Interviewer: A phenylalanine sits in a loop between two helices of our target, the bacterial flagellar protein FliJ.

The target reads: MRRRVKLLKFLTWYKTLQEEQAKIRVINCKNNLEKLLQEKNKVIIFRKNSYNMLEKKRLFNSEELKYILFQAEKSSEFEDILNKKIKMQKEELKNLLNFLEKAYKEKKLMETLKNKAQQLLSIESIKKFYREMDDLILLRIGRKNV

The starting minibinder reads: SLKRRIRRLIRRIEREMKRGRGSGERLNRLIRQVIRLMKRLKSNKDKRELLRLFISALREGQRR

The two are predicted to dock like this:
Amino acid sequence: MRRRVKLLKFLTWYKTLQEEQAKIRVINCKNNLEKLLQEKNKVIIFRKNSYNMLEKKRLFNSEELKYILFQAEKSSEFEDILNKKIKMQKEELKNLLNFLEKAYKEKKLMETLKNKAQQLLSIESIKKFYREMDDLILLRIGRKNV
Amino acid sequence: SLKRRIRRLIRRIEREMKRGRGSGERLNRLIRQVIRLMKRLKSNKDKRELLRLFISALREGQRR
């Protein structure tokens, strides 16, 4: 019984460590996703500012107009690349969250088994104590004639 | 549709450039109108398509 409790304490600790590692992976993935979303927002703002600048001009130089439109087109191309990366990162986050859920459930199972083993050991220890007290009372009665 | 309307204006800009020397008030108004409408596009695919079309039209209009 004591060996089983010791083993279950170790396994609970190990499963807790695995859950913590899974949490870190989720956090890192969320941070990467946030960085991609921020980069996408910067690209969108850049394109919007380019259009606003062109809207304010009274006279257009054809070469300047073409250059600004070309930069806007390239920013839209880069946005497409970012959208693909964001989609991939979201799928990875989903997979990591599923893995975290499994790690959490395994930890809870080990905690439940550990707690049950600890309760049984406690009950056994209490029963042994009362049995030893009973034995001591009987020995004391027997030793009374000495 | 918004996309079709923008295409029509881009074609008009090309024609105006072929007639004029590119400094006309009418041409500048058409360009600003295209820019305003392009800001309303939601699809990134449509944005890229129409930007490429606009750039091509400016090149063709400049040749003659």
């Amino acid at each position: 019984m004591r060996r089983r409790v010791k083993l279950l304490k170790f396994l609970t600790w190990y499963k807790t460590l695995q859950e913590e590692q899974a949490k870190i992976r989720v956090i890192n993935c969320k941070n990467n996703l946030e960085k991609l979303l921020q980069e996408k927002n910067k690209v969108i703002i850049f394109r919007k500012n380019s259009y606003n600048m062109l809207e304010k001009k009274r006279l257009f130089n054809s070469e300047e107009l073409k250059y600004i439109l070309f930069q806007a087109e390239k920013s839209s191309e880069f946005e497409d690349i970012l959208n693909k990366k964001i989609k991939m990162q979201k799928e990875e986050l989903k997979n990591l969250l599923n893995f975290l859920e499994k790690a959490y459930k395994e930890k809870k199972l080990m905690e439940t088994l550990k707690n049950k083993a600890q309760q049984l050991l406690s009950i056994e220890s209490i029963k042994k104590f009362y049995r030893e007290m009973d034995d001591l009372i009987l020995l004391r009665i027997g030793r009374k004639n000495v | 549709s918004l996309k079709r309307r923008i295409r029509r204006l881009i074609r008009r800009i090309e024609r105006e450039m072929k007639r004029g020397r590119g400094s006309g008030e009418r041409l500048n108004r058409l360009i600003r109108q295209v820019i305003r409408l392009m800001k309303r596009l939601k699809s990134n695919k449509d944005k890229r398509e129409l930007l490429r079309l606009f750039i091509s039209a400016l090149r063709e209009g400049q040749r003659r």

How do they meet?

Designer: The binder's second helix covers that residue, target F60, and nearby Y51. Its third helix follows the target from S62 to D80. All structures and binding changes here are computed predictions, not observations.

Interviewer: With the starting design as the reference, what do binder replacements M17E, N44E, R52M and F54I do?

Designer: They are predicted to be very harmful, leaving no reliable pose. N44 hydrogen-bonds to target S76 and D80, and R52 pairs with target E73. Glutamate might repel D80 and methionine cannot form a salt bridge, but no replacement is isolated.

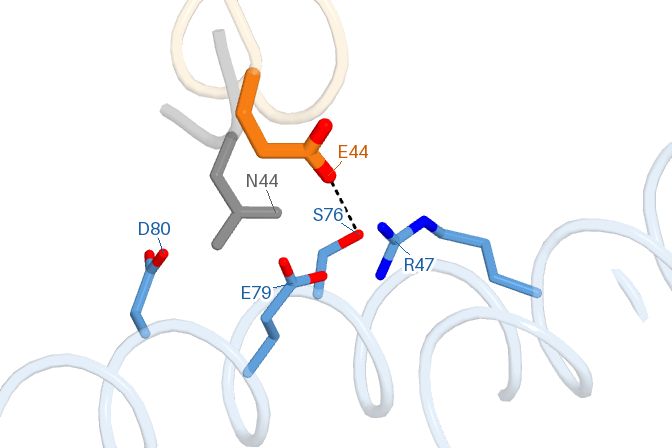
N44E near target S76, E79 and D80, with the old side chain gray, the new one orange and target residues blue. Throughout, dashed lines are the polar contacts of just the one model drawn; a bond that most other predictions lack is treated as absent in the text.

Interviewer: And R36K with K47Y?

Designer: Predicted binding is reduced. Either residue at 36 touches target E55. Tyrosine removes a like-charge pairing with target R47 and hydrogen-bonds to Y51, but binder R48 and R52 lose contacts with target E73, which may outweigh that.

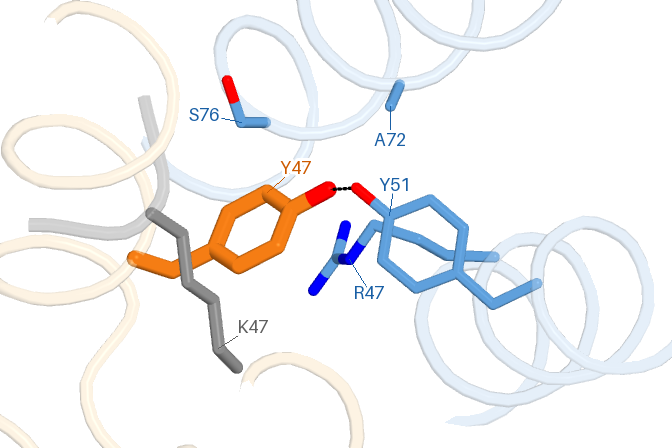
K47Y among target R47, Y51, A72 and S76.

Interviewer: What about N28I and I31S, in the second helix?

Designer: The predicted effect is negative. Isoleucine at 28 lies against target L59 and F60 but cannot keep asparagine's hydrogen bond to the R58 backbone. Serine at 31 retains target F60 and loses L65, perhaps being too polar for that patch.

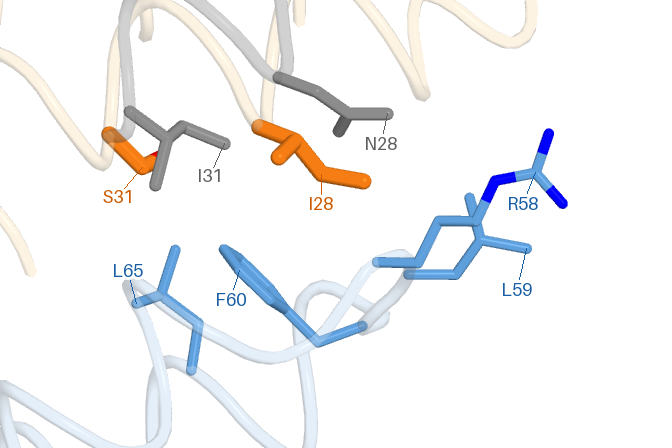
N28I and I31S beside target R58, L59, F60 and L65.

Interviewer: Suppose we take E25R and N44S.

Designer: That is predicted to be strongly deleterious, with no dependable placement. Arginine puts a positive charge where E25 pairs with target R58, and serine may be too short for asparagine's hydrogen bonds.

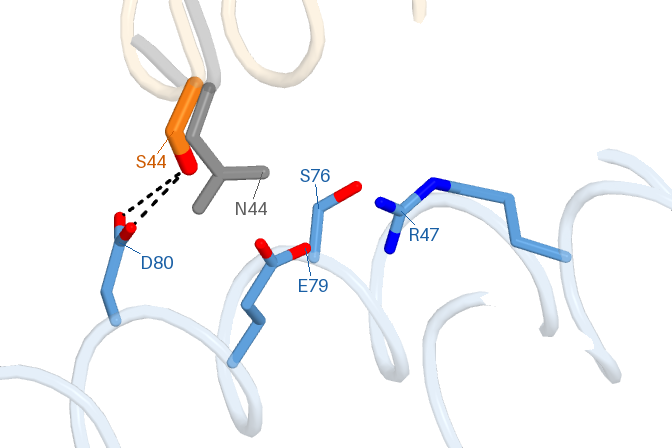
N44S near target S76, E79 and D80.

Interviewer: How do E25A, R32D, R52Y and L58W fare?

Designer: Predicted binding is sharply reduced, and the pose is uncertain. Salt bridges to target R58 and E73 become impossible, aspartate lacks R32's ability to donate to the loop backbone, and tryptophan may crowd target L65 and K66.

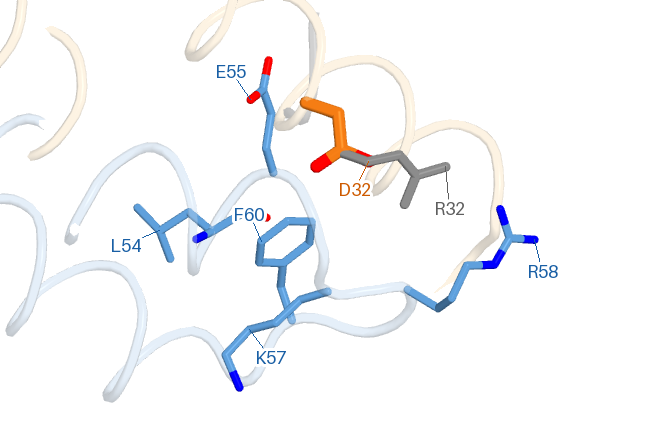
R32D, overlaid on the earlier pose, near target L54, E55, K57, R58 and F60.

Interviewer: What does R48V do alone?

Designer: It is predicted to be harmful. Valine keeps arginine's packing against target S76 and E77 but gives up its salt bridges to E73 and D80. Binder N44 also loses contacts with target S76, so the cost may extend beyond charge.

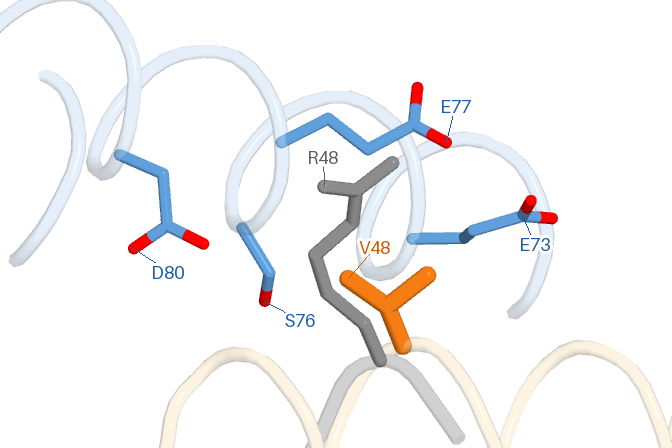
R48V facing target E73, S76, E77 and D80.

Interviewer: And K39G, R48K, L58E and Q62N?

Designer: The predicted effect is strongly negative, without a trustworthy pose. Lysine preserves the charge at 48, but glycine removes the side chain contacting target Y51, N52 and E55. Glutamate brings charge against target L65, and asparagine shortens a hydrogen-bonding side chain. Any could contribute.

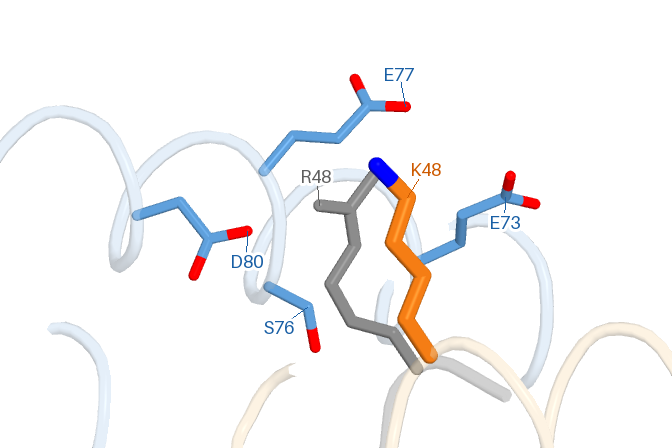
R48K facing target E73, S76, E77 and D80.

Interviewer: What happens with I31F?

Designer: This replacement alone is predicted to be very harmful, and no convincing complex forms. Isoleucine sits against target F60 and L65, where there is probably no room for a ring.

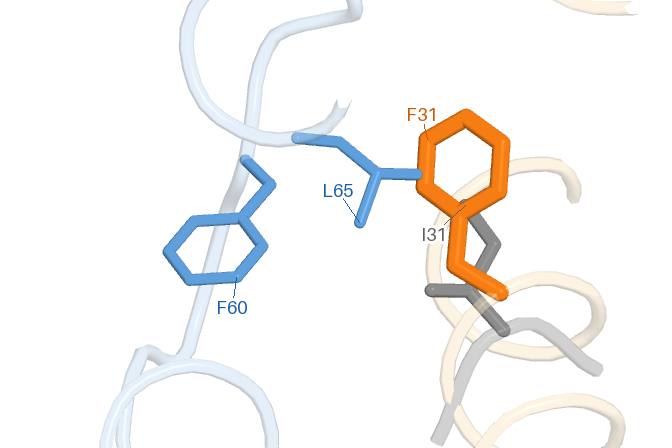
I31F beside target F60 and L65.

Interviewer: Consider E25D, K39R, N44R and R48I.

Designer: Predicted binding is greatly reduced, with no settled pose. The replacements at 25 and 39 conserve charge but alter reach. Arginine may be too large for asparagine's place by target S76, and isoleucine forfeits R48's salt bridges. Their effects cannot be separated.

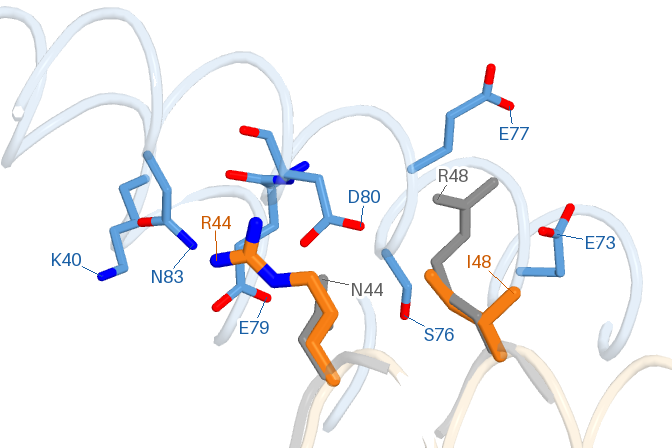
N44R and R48I, overlaid on the earlier pose, near target E73, S76, E77 and D80.

Interviewer: And I31A?

Designer: It is predicted to be beneficial, and becomes the reference. Alanine still touches target F60 and L65. Binder G22 gains a backbone hydrogen bond with target S62, and S23 meets N61, although a few contacts elsewhere go. I infer that a small nonpolar side chain lets the loops settle closer.

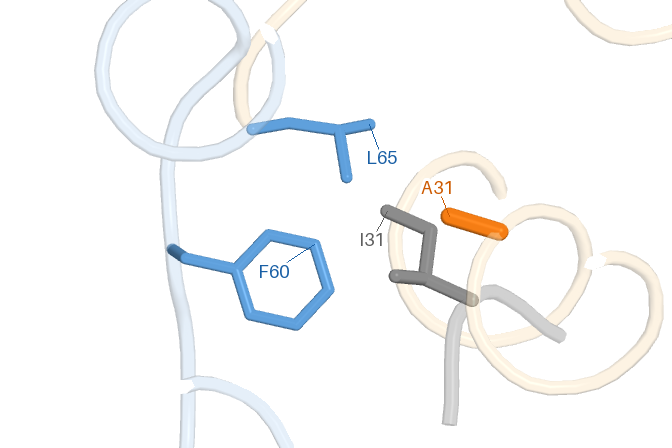
I31A beside target F60 and L65.

Interviewer: From there, what about M17L, N28W, K47D and R48T?

Designer: Together they are predicted to be deleterious. Tryptophan reaches target L65 and aspartate pairs with target R47, but the hydrogen bond from 28 to the F60 backbone goes. Threonine trades R48's salt bridges for a hydrogen bond to target S76. Positions 17, 22 and 23 also lose their hold, perhaps because tryptophan props the loops apart.

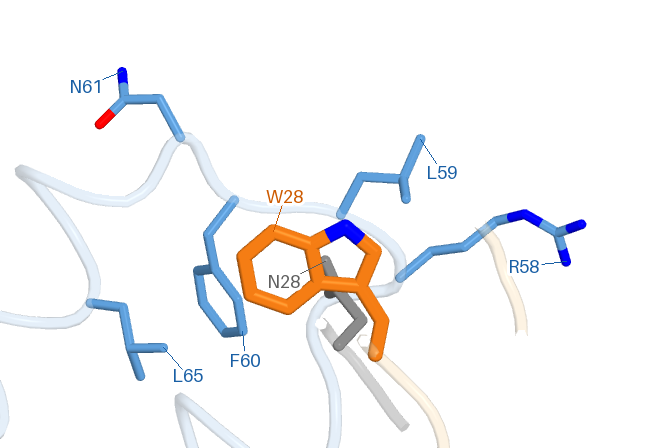
N28W near target L59, F60, N61 and L65.

Interviewer: How about R32M, I35L, N44H and F54L?

Designer: The predicted effect is heavily negative, leaving the placement unresolved. Methionine cannot reproduce R32's hydrogen bonds to the backbone of target L54, K57 and R58. The others reshape contacts with target Y51, S76, L65 and L69, so the cause is ambiguous.

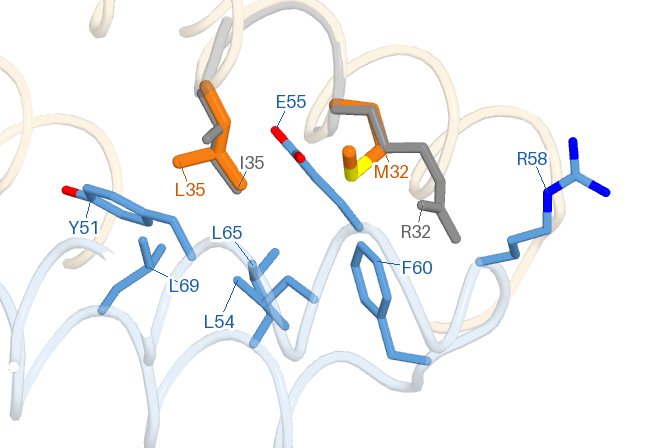
R32M and I35L near target Y51, L54, R58 and F60.

Interviewer: What of K47H with R48I?

Designer: Predicted binding is improved, making this the reference. Histidine relieves the like-charge pairing with target R47 and both touches and hydrogen-bonds to Y51. Isoleucine keeps the packing on target S76 and E77 without the salt bridges, while binder R52 gains one to E77. The earlier valine at 48 brings that same gain yet fares worse, so histidine may matter, though it is never tested alone.

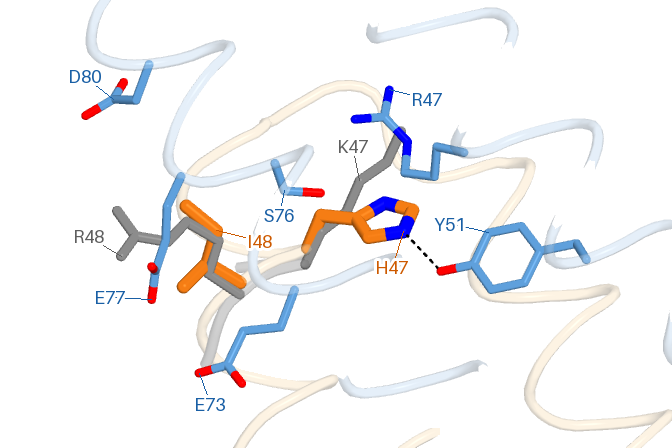
K47H and R48I near target R47, Y51, S76 and E77.

Interviewer: And R32D, H47Q, F54L and I55L?

Designer: They are predicted to be harmful, and the binder shifts. Aspartate loses R32's grip on the loop backbone, and glutamine loses the hydrogen bond to target Y51. Both leucines leave target L69, with position 55 sliding toward S62, L65 and K66.

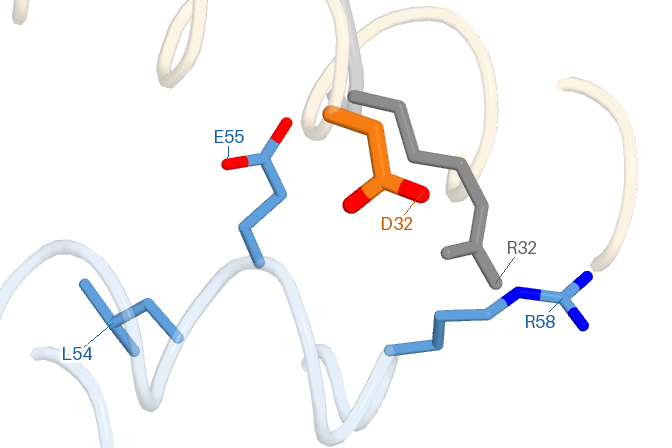
R32D near target L54, E55 and R58, with the old binder overlaid on the new pose.

Interviewer: What do L27F, M38L, K39Q and L51V give?

Designer: The predicted effect is positive, and all carry into the reference. Leucine at 27 touches only target S62, whereas phenylalanine also covers F60, N61 and L65, a plausible source of the gain. Position 38 stays peripheral, and valine keeps target L69 and E73 but leaves A72. Glutamine retains target Y51, while binder R32 takes over the salt bridge to E55.

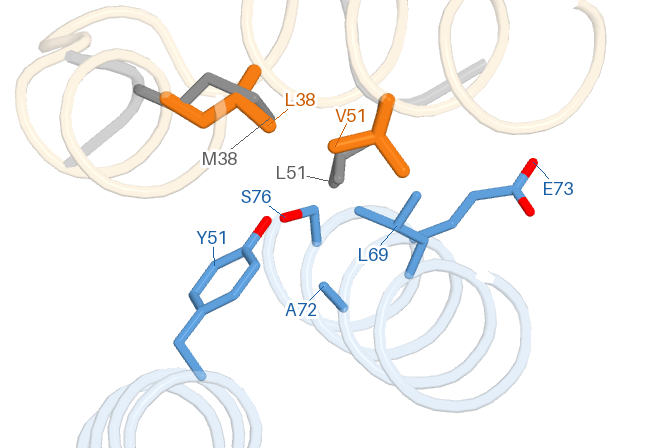
L51V and M38L near target Y51, L69, A72 and E73.

Interviewer: Suppose we add A31D and L58V.

Designer: That is predicted to be severely deleterious, with no credible pose. Aspartate would probably bury a charge against target F60, and valine may fall short of leucine's contacts with target L65 and K66.

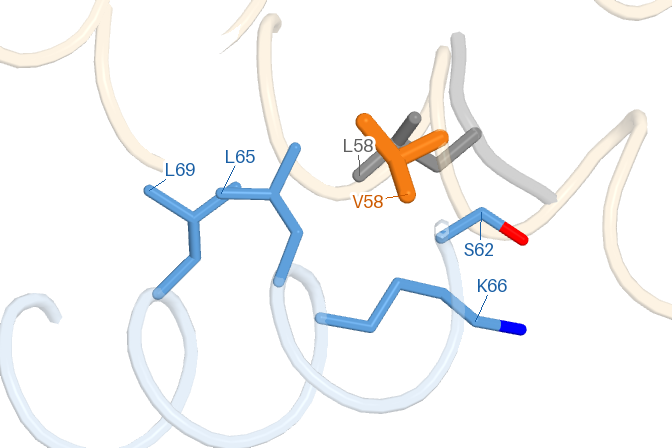
L58V, overlaid on the earlier pose, near target L65, K66 and L69.

Interviewer: What about E25R, F27L, Q39K and H47R?

Designer: Predicted binding is much reduced. Lysine regains target N52 and E55, but position 25 loses its salt bridge to target R58, and leucine merely grazes S62. Arginine at 47 gives up hydrogen bonds to target Y51 and S76 and faces the like-charged R47.

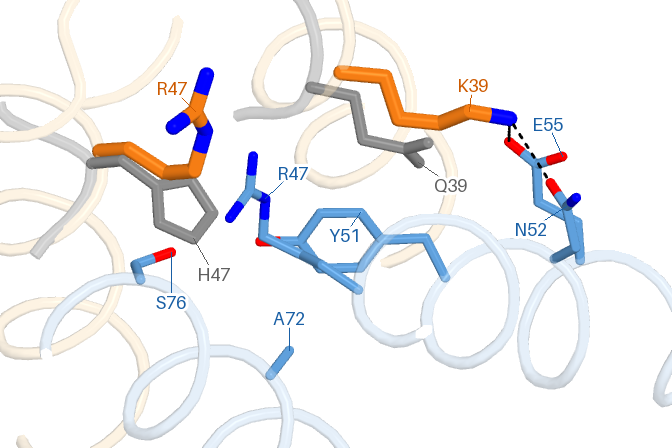
H47R and Q39K near target R47, Y51, N52 and E55.

Interviewer: And A31D, R32Q, I48S and F54M?

Designer: They are predicted to be very harmful, giving no reliable complex. Aspartate again faces target F60, and glutamine cannot form R32's salt bridge to E55. Serine and methionine may weaken packing along the target helix, so aspartate is only one suspect.

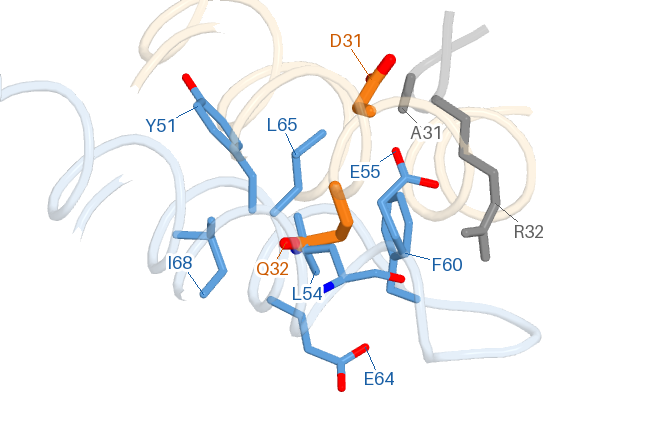
R32Q and A31D, overlaid on the earlier pose, near target L54, E55, F60 and L65.

Interviewer: Which design is best overall?

Designer: The one carrying L27F, I31A, M38L, K39Q, K47H, R48I and L51V. Its predicted binding is greatly improved over the start, with a confidently modelled interface.

Its sequence is: SLKRRIRRLIRRIEREMKRGRGSGERFNRLARQVIRLLQRLKSNKDHIELVRLFISALREGQRR

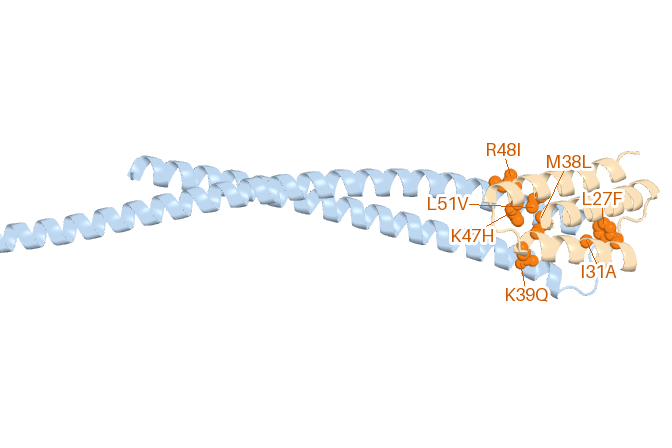
The final complex, target pale blue and binder pale orange, with side chains that differ from the start as orange spheres.

Interviewer: So what does this target want from a binder?

Designer: Around target F60, the predictions favor a small nonpolar residue at binder position 31, which has the clearest evidence. Mostly from combined replacements, they also favor an aromatic ring at 27, arginine at 32 for the loop backbone, and glutamate at 25 opposite target R58.

Along the target helix, they favor binder N44 and H47 for hydrogen bonds, R52 for target E73 and E77, and nonpolar side chains at 51, 54, 55 and 58 over target L65 and L69. Isoleucine at 48 is supported only alongside histidine at 47. They argue against bulk or negative charge at 31, and against positive charges facing target R47 or R58.